# A two-helix minibinder against an acyl-ACP thioesterase

The target is an acyl-ACP thioesterase from Eubacteriales.

Target sequence: MYQIERTVGSSHMNTNGEMRLSAAVDFMQDCCCFQLDSEKELTNYFVSHNITMFLISRQINLIKPAHYGDRLLIRTSIYHLRTSYGFRNTMIYNDKEELLISSYAGGAFVNMNKGGSTIMPKEILRTITTDDKFEGMHYLPRKVSLPKENPEKIFPAAPVYHYYIDHNHHMNNARYLDVAQEYIPNGFIFHTCRIEYKTGARYEDTILPVRYHPEPGIWLISLQDPHGRIFANVEFRAASQSRDLPE

Starting binder: MSDEEFDEIYEEYQKLLQLFLDAMFDLRDEFKGGSEEDWDAADEKIEEIIEKYRKRFEEFFEENFGFA

A model of the two together, with the target as the first chain:
């Protein structure tokens, strides 16, 4: 299991003095990127063939808050690795080894020279360190579909600001959570966030936030372009809705 | 190529990429097992999707950028 350490600073806090969701995701993304960089055979193959991992989905469970000055242990591991995709766990602990955040994420291997599909050599994949799937969390589906009900509210469109864009020229995956979180009702407390990334937003794109309320304790924010193309679907669940889904 | 032409081609590329990723993960989601045999079977079907889309991506790049 790969680990990095972080300290909660003033830039990571929300208005309640707790570490915000997107700061946790920034730490998780750093940990995952550093872990992939540490896999020498994989990294060499990625560079040689211009392959990258595209993040498809993330589920994040908030178990215990973190506060200014807290020392964090971020731990990540791949638990399911196939020739074209993989799934990983990333957990955040405090320095007393108490679990603060659990998560899983899925990604795909994409050949940037050919623009799409790739099959990784099994010999490269066998060099990758994997661990058992983390069993201390409830796993919801990776897919975050629009509810069948009509939207509860459609908000005014907003631009993709240049501040959202990272060095790959797309909206940073954590910034989708910042944007979506602005549209959940004031005072709603969530313990689980699920996101499905559909299309990378670019500078000068316009985001149309579309809110759904399919059940008490569940809010879904679909971040769309003005023509109905989905950038990401983001679902927020209260603790009562973070348990097993009915079959 | 103008900036507008590139942006249109890039949007079409993103649509094709999204169609491929949806097809792959929707198929993967249909497999229920945790056994290596179950995932080997899933991989075989996913590789068929990958090969289908490999040709589509090749045609897309040929149509829009040509051979170097």
């Amino acid at each position: 299991m790969y680990q990095i350490e972080r300290t909660v600073g003033s830039s990571h806090m929300n208005t309640n003095g707790e570490m915000r969701l997107s700061a946790a995701v920034d730490f998780m993304q750093d940990c995952c990127c550093f872990q992939l960089d540490s896999e020498k055979e994989l990294t060499n193959y990625f560079v040689s063939h211009n392959i990258t991992m595209f993040l498809i989905s993330r589920q994040i469970n908030l178990i215990k808050p973190a506060h200014y000055g807290d020392r964090l242990l971020i731990r990540t591991s791949i638990y399911h690795l196939r020739t074209s995709y993989g799934f990983r766990n990333t957990m955040i602990y405090n320095d007393k080894e108490e679990l603060l955040i659990s998560s899983y994420a899925g990604g795909a291997f994409v050949n940037m020279n050919k623009g799409g599909s790739t099959i990784m050599p099994k010999e490269i994949l066998r060099t990758i360190t994997t661990d058992d799937k983390f069993e201390g969390m409830h796993y919801l589906p990776r897919k975050v579909s629009l509810p069948k009900e009509n939207p509860e509210k459609i908000f005014p469109a907003a631009p993709v600001y240049h501040y959202y864009i990272d060095h790959n020229h797309h909206m940073n995956n954590a910034r989708y959570l910042d944007v979506a979180q602005e549209y959940i009702p004031n005072g709603f407390i969530f313990h689980t966030c699920r996101i499905e990334y559909k299309t990378g937003a670019r500078y000068e794109d316009t985001i149309l936030p579309v809110r759904y309320h399919p059940e008490p304790g569940i809010w879904l924010i679909s971040l769309q372009d003005p023509h109905g193309r989905i950038f990401a679907n983001v679902e927020f669940r209260a603790a009562s809705q973070s348990r097993d889904l009915p079959e | 190529m103008s900036d507008e032409e590139f942006d249109e081609i890039y949007e079409e590329y993103q649509k094709l990429l999204q169609l491929f990723l949806d097809a792959m993960f929707d198929l993967r989601d249909e497999f229920k097992g945790g056994s290596e045999e179950d995932w080997d079977a899933a991989d075989e079907k996913i590789e068929e999707i990958i090969e289908k889309y490999r040709k589509r991506f090749e045609e897309f790049f040929e149509e829009n950028f040509g051979f170097a």

All structures and binding effects described here are inferred by computation, not observed in experiment.

## The first helix opposite Arg202 and Lys198

If D7Y is engineered into the binder, the target is predicted to find it an essentially unchanged partner. The binder's Asp7 forms a salt bridge with the target's Arg202, whereas tyrosine lies against that arginine. Ring packing may compensate for the lost charge pair. The starting design remains the incumbent, the best so far.

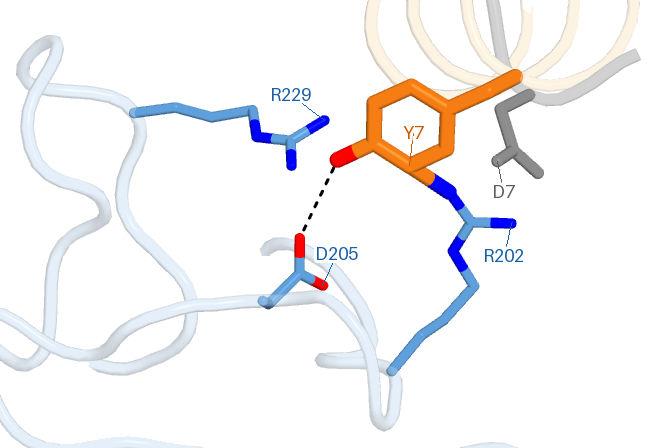
D7Y, with the old side chain in gray, the new in orange, and the target's Arg202, Asp205 and Arg229 in blue. Only one of the repeated predictions is pictured each time, with dashes for its possible hydrogen bonds; the text follows the consensus of the predictions, so the two can differ.

With D22Y, the binder's computed affinity falls steeply. Its Asp22 pairs with the target's Lys198, despite the like charge of the target's Glu196 nearby. The mutant cannot be placed reliably, so either the lost charge or the added bulk could be responsible.

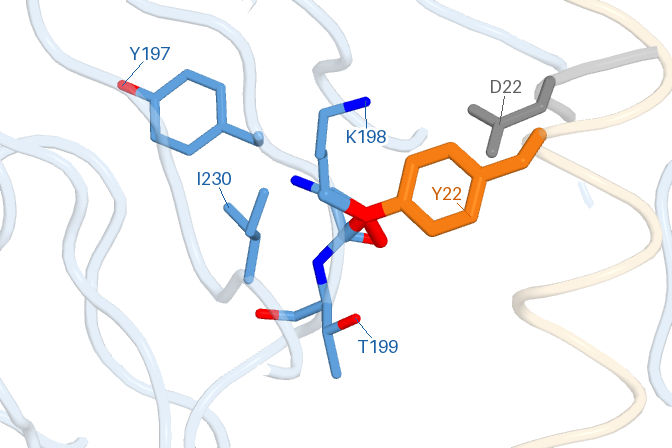
D22Y beside the target's Tyr197, Lys198, Thr199 and Ile230.

## The second helix and the Ser117 loop

Checked in silico, I50F looks like a major downgrade. The binder's Ile50 rests against Ser117 and Ile119 in a target loop. No dependable binding mode emerges with phenylalanine, whose rigid ring may be too large for the space.

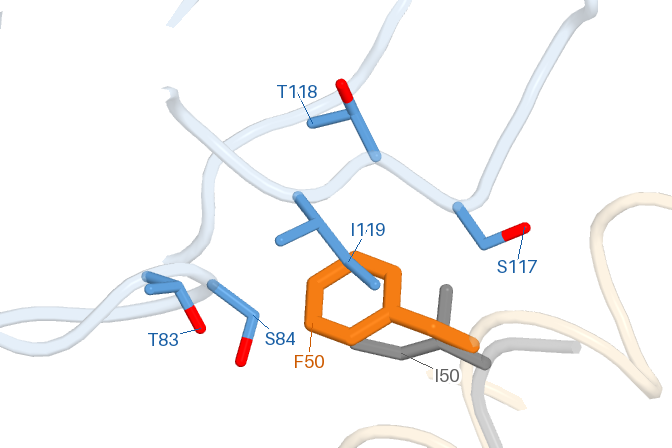
I50F overlaid on the incumbent's pose, with the target's Thr83, Ser84, Ser117, Thr118 and Ile119.

Swap in R54T and the binder is predicted to end up weaker. Its Arg54 only grazes the target's Ser117, while threonine hydrogen-bonds to it, and the binder's Met24 gains contact with the target's Tyr85. These gains leave the decline unexplained, although threonine is generally less suited to a helix than arginine.

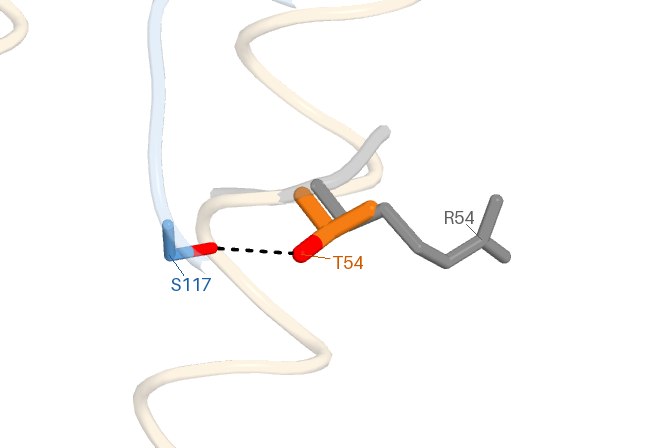
R54T beside the target's Ser117.

## Phe54 and the His80–Phe87 region

As for L17A, the model has it binding far worse. Leu17, on the binder's first helix, lies against the target's Phe54, and the mutant's position on the target is uncertain. Alanine probably leaves a gap in this hydrophobic contact.

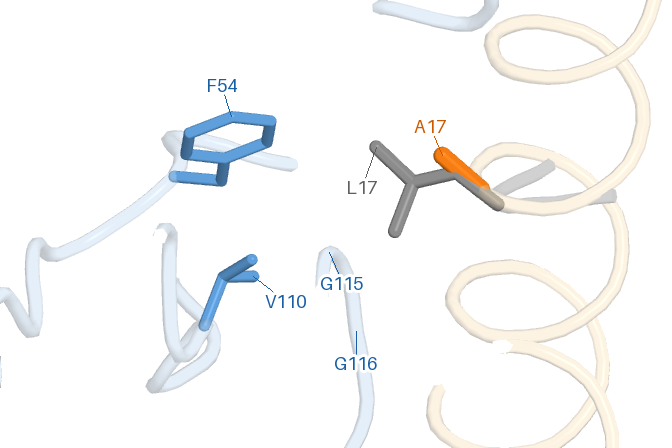
L17A overlaid on the incumbent's pose, with the target's Phe54, Val110, Gly115 and Gly116.

If W39I is introduced, the target is expected to find the binder a looser partner. Trp39, on the binder's second helix, covers the target's His80, but isoleucine merely brushes His80 and Arg82. Elsewhere the binder's Glu47 leaves the target's Ile119, while its Met24 and Ile50 meet the target's Tyr85 and Ser84, respectively. These new contacts apparently do not make up for the broad indole.

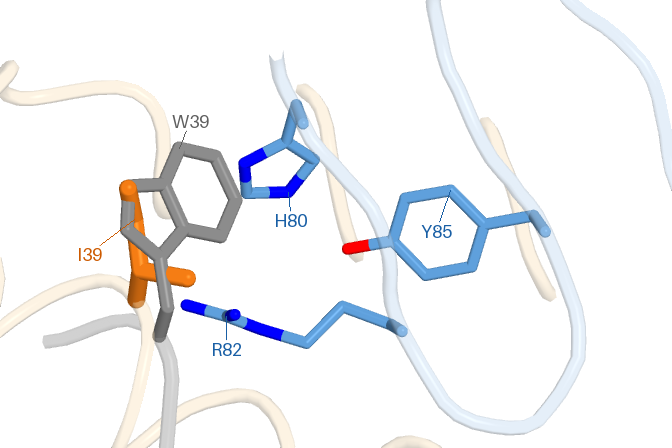
W39I with the target's His80, Arg82 and Tyr85.

Under I46L, predicted affinity holds steady. Ile46, on the binder's second helix, skims the target's Ser84 and Tyr85, and leucine settles more fully against Tyr85. Either isomer seems to serve, so the incumbent keeps isoleucine.

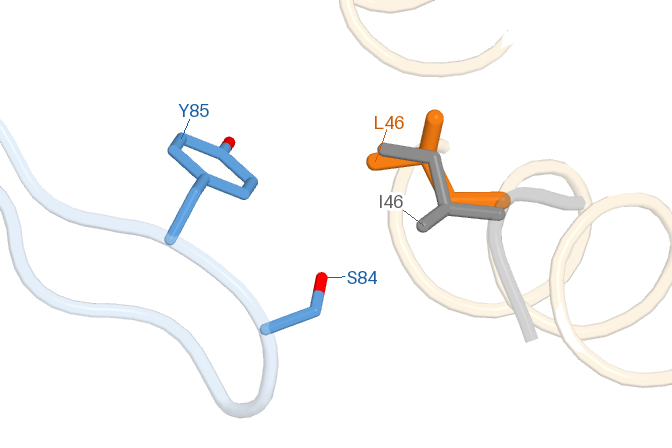
I46L beside the target's Ser84 and Tyr85.

In simulation, R28K looks like a severe downgrade. Arg28, on the binder's first helix, lies against the target's Tyr85 and Phe87, and the lysine mutant has no trustworthy placement. Since the charge is preserved, arginine's flat guanidinium group and its fit against these rings may be what matters.

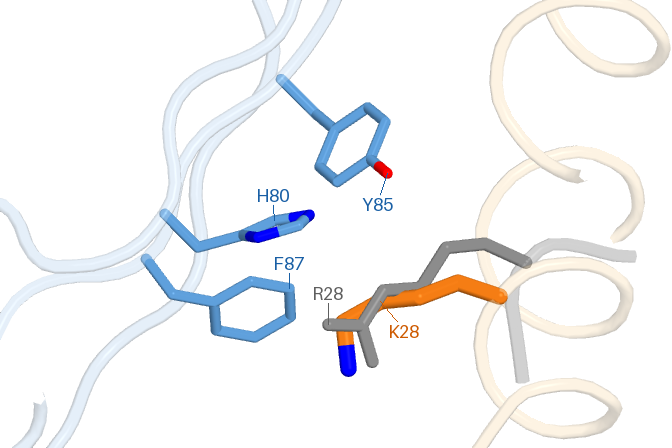
R28K with the target's His80, Tyr85 and Phe87.

## Polar contacts on both helices

Swapping in Q14E gives a much weaker binder in the model. Gln14, on the first helix, contacts the target's Thr199 and hydrogen-bonds to Arg229 and the Gly200 backbone. The mutant's binding mode is unresolved. Glutamate might seem a good match for an arginine, but it cannot donate a hydrogen bond as the amide can, and its charge may be costly to bury.

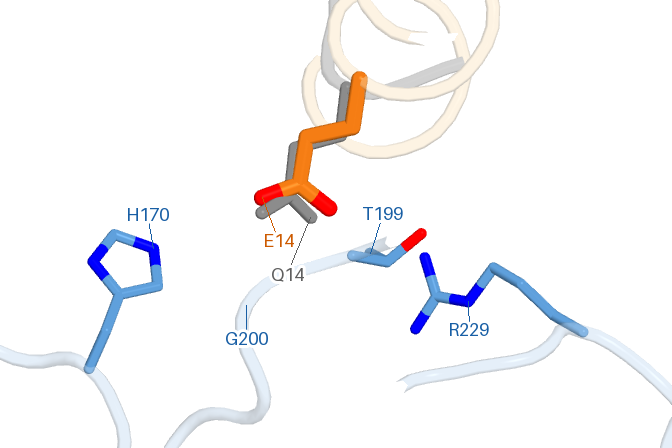
Q14E among the target's His170, Thr199, Gly200 and Arg229.

As for D43E, the binder is expected to bind far worse. Asp43, on its second helix, sits against the target's Arg82 and forms a salt bridge with it. Glutamate keeps the charge, yet yields no reliable complex, suggesting that the carboxylate must be held at the right distance.

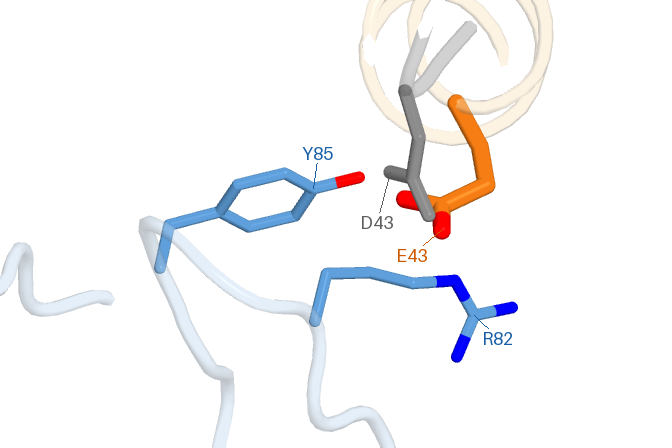
D43E beside the target's Arg82 and Tyr85.

With Q18S built in, the target is predicted to hold the binder more loosely. Gln18, on the first helix, runs along the target's Lys198, which serine scarcely reaches. The shorter side chain probably gives up useful packing.

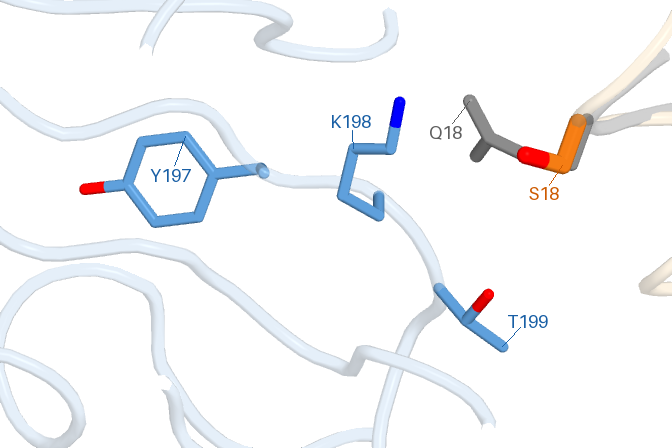
Q18S with the target's Tyr197, Lys198 and Thr199.

## Packing along the first helix

The substitution R28Y sharply lowers computed affinity. Tyrosine preserves the contacts of the binder's Arg28 with the target's Tyr85 and Phe87 and adds His80, while the binder's Ile50 gains the target's Thr118. The contacts do not account for the loss. Taken with the lysine mutant, it suggests that neither charge nor flatness alone replaces arginine.

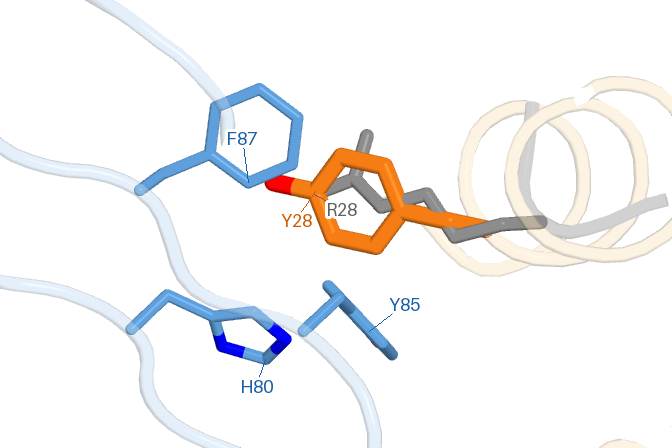
R28Y with the target's His80, Tyr85 and Phe87.

Tested computationally, Y10A appears to be a large downgrade. The binder's Tyr10 hydrogen-bonds to the target's His170 and lies against Arg202. Alanine loses the bond and hardly reaches the arginine, so the hydroxyl, the ring or both probably matter.

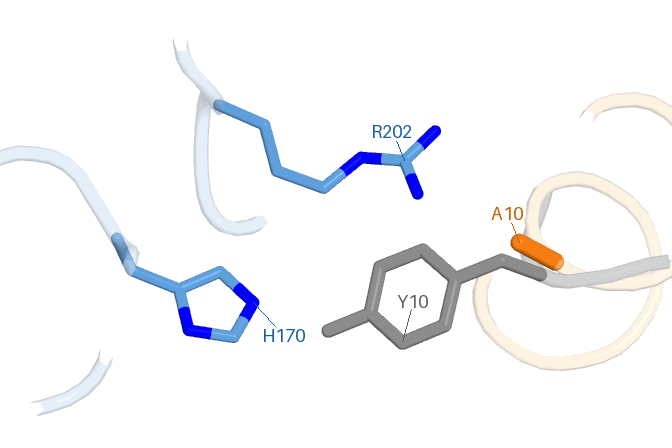
Y10A beside the target's His170 and Arg202.

Swap in L21Q and the predicted binding is far weaker. The binder's Leu21 meets Ile56 on a target strand, and the mutant finds no convincing position. A polar amide is probably ill suited to this nonpolar surface.

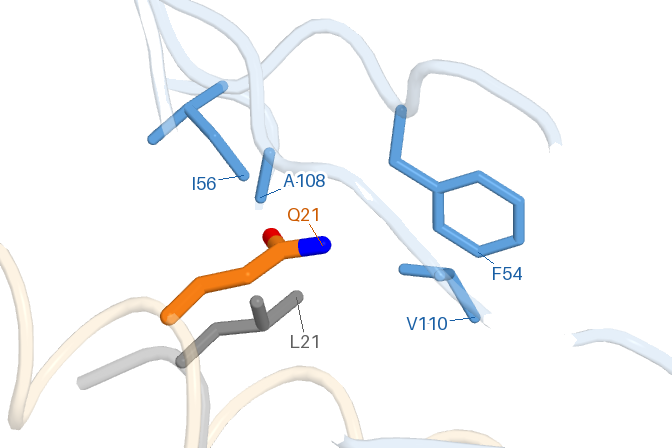
L21Q overlaid on the incumbent's pose, with the target's Phe54, Ile56, Ala108 and Val110.

## The second helix at Arg82

As for D43I, modelled binding is much worse. Isoleucine cannot form the salt bridge that the binder's Asp43 makes with the target's Arg82, and the mutant's placement is doubtful. Together with D43E, this points to a need for both aspartate's charge and its short reach.

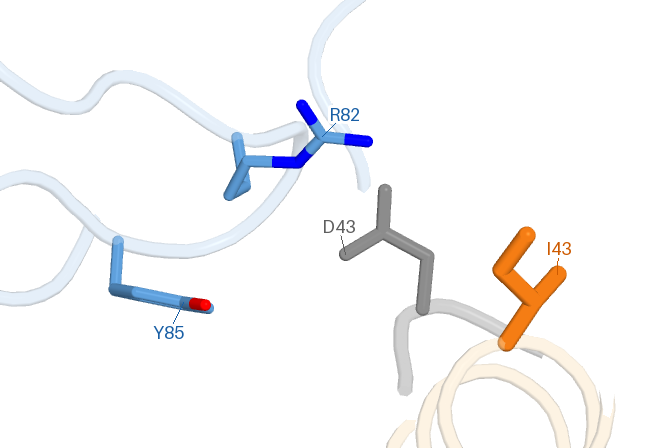
D43I overlaid on the incumbent's pose, with the target's Arg82 and Tyr85.

## The middle of the first helix

If Y13W is engineered into the binder, the target is predicted to find it a tighter partner. The binder's Tyr13 rests on the target's Gly115 and hydrogen-bonds to its backbone. Tryptophan keeps both interactions and extends to Met112, while the binder's Met24 gains contact with the target's Ser84. The larger ring probably helps by covering more nonpolar surface while still offering a hydrogen-bond donor. This mutant becomes the incumbent.

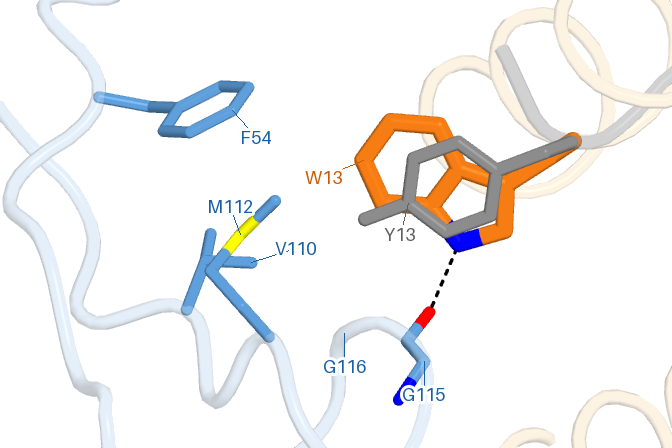
Y13W among the target's Phe54, Val110, Met112, Gly115 and Gly116.

When L19E is added, computed affinity stays about level. Neither side chain at this binder position makes lasting contact with the target. Elsewhere the binder's Glu11 loses both a salt bridge to the target's Arg229 and an unfavorable approach to Asp225, changes that may offset each other. The substitution is not kept.

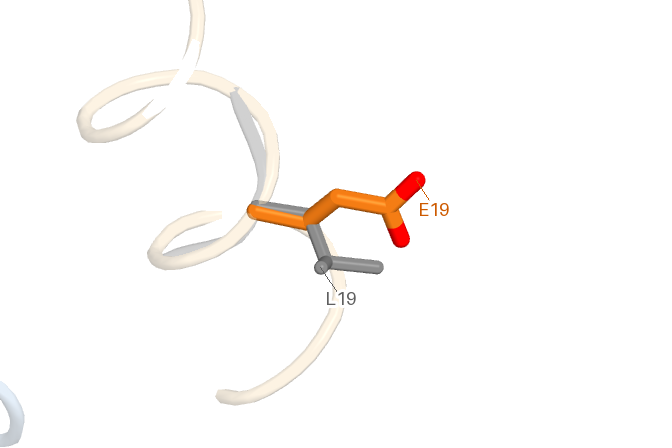
L19E, with no target residue near enough to be drawn.

Checked in silico, F20Q looks like an upgrade. The binder's Phe20 lies against the target's Ser117, and glutamine retains that contact while hydrogen-bonding to the serine's backbone. The binder's Leu17 also gains the target's Gly116, its Met24 shifts from Ser84 to Ser117, and its Glu47 hydrogen-bonds to the target's Thr83. An amide seems to suit this loop's available backbone better than a phenyl ring does. The substitution is carried forward.

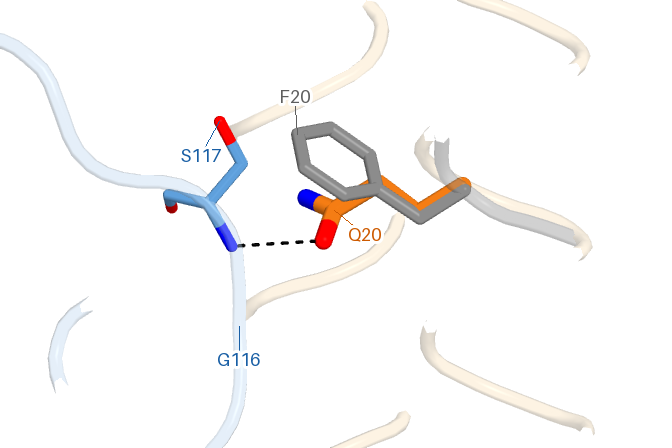
F20Q beside the target's Gly116 and Ser117.

## The interface as a whole

The best design overall is Y13W+F20Q. It has a confidently modelled interface and is predicted to bind far better than the starting design.

Final binder: MSDEEFDEIYEEWQKLLQLQLDAMFDLRDEFKGGSEEDWDAADEKIEEIIEKYRKRFEEFFEENFGFA

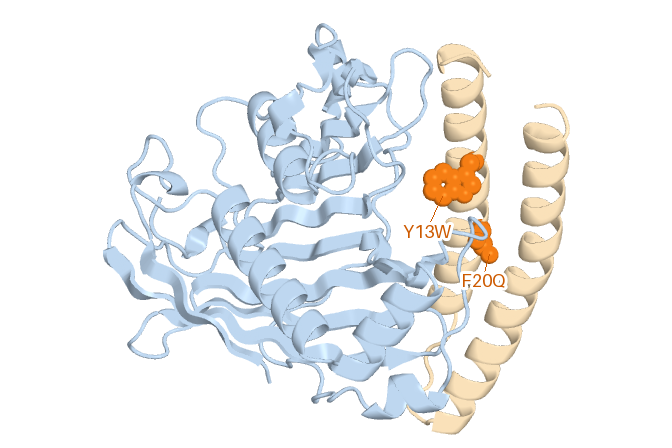
The final complex, with the target in pale blue, the binder in pale orange and the side chains that differ from the start as orange spheres.

Along the target's Met112–Ser117 loop, the predictions favor side chains that both pack and hydrogen-bond to the backbone: tryptophan at binder position 13 and glutamine at 20. They favor leucine at 17, against the target's Phe54, and at 21, although the latter's contact with Ile56 is not evident in the final model. On the second helix, they prefer isoleucine to phenylalanine at 50, tryptophan to isoleucine at 39 and arginine to threonine at 54.

The polar positions appear just as selective. The predictions favor the binder's Tyr10 at the target's His170 and Arg202, Gln14 at Gly200 and Arg229, Gln18 and Asp22 at Lys198, Arg28 at Tyr85 and Phe87, and Asp43 at Arg82. The binder's Phe25 sits in a largely hydrophobic patch, and its Asp26, Asp29, Glu36 and Asp40 pair with basic target residues, but none of these was varied. Binder positions 7, 19 and 46 tolerate the substitutions tried.

The predictions argue against shortening the side chains at binder positions 10, 17, 18 and 39, making 21 polar, or placing rings at 22, 28 or 50. They also caution against trusting resemblance or extra contacts, since R28K, Q14E and D43E are all predicted to cost a great deal of affinity, as is R28Y despite touching more of the target.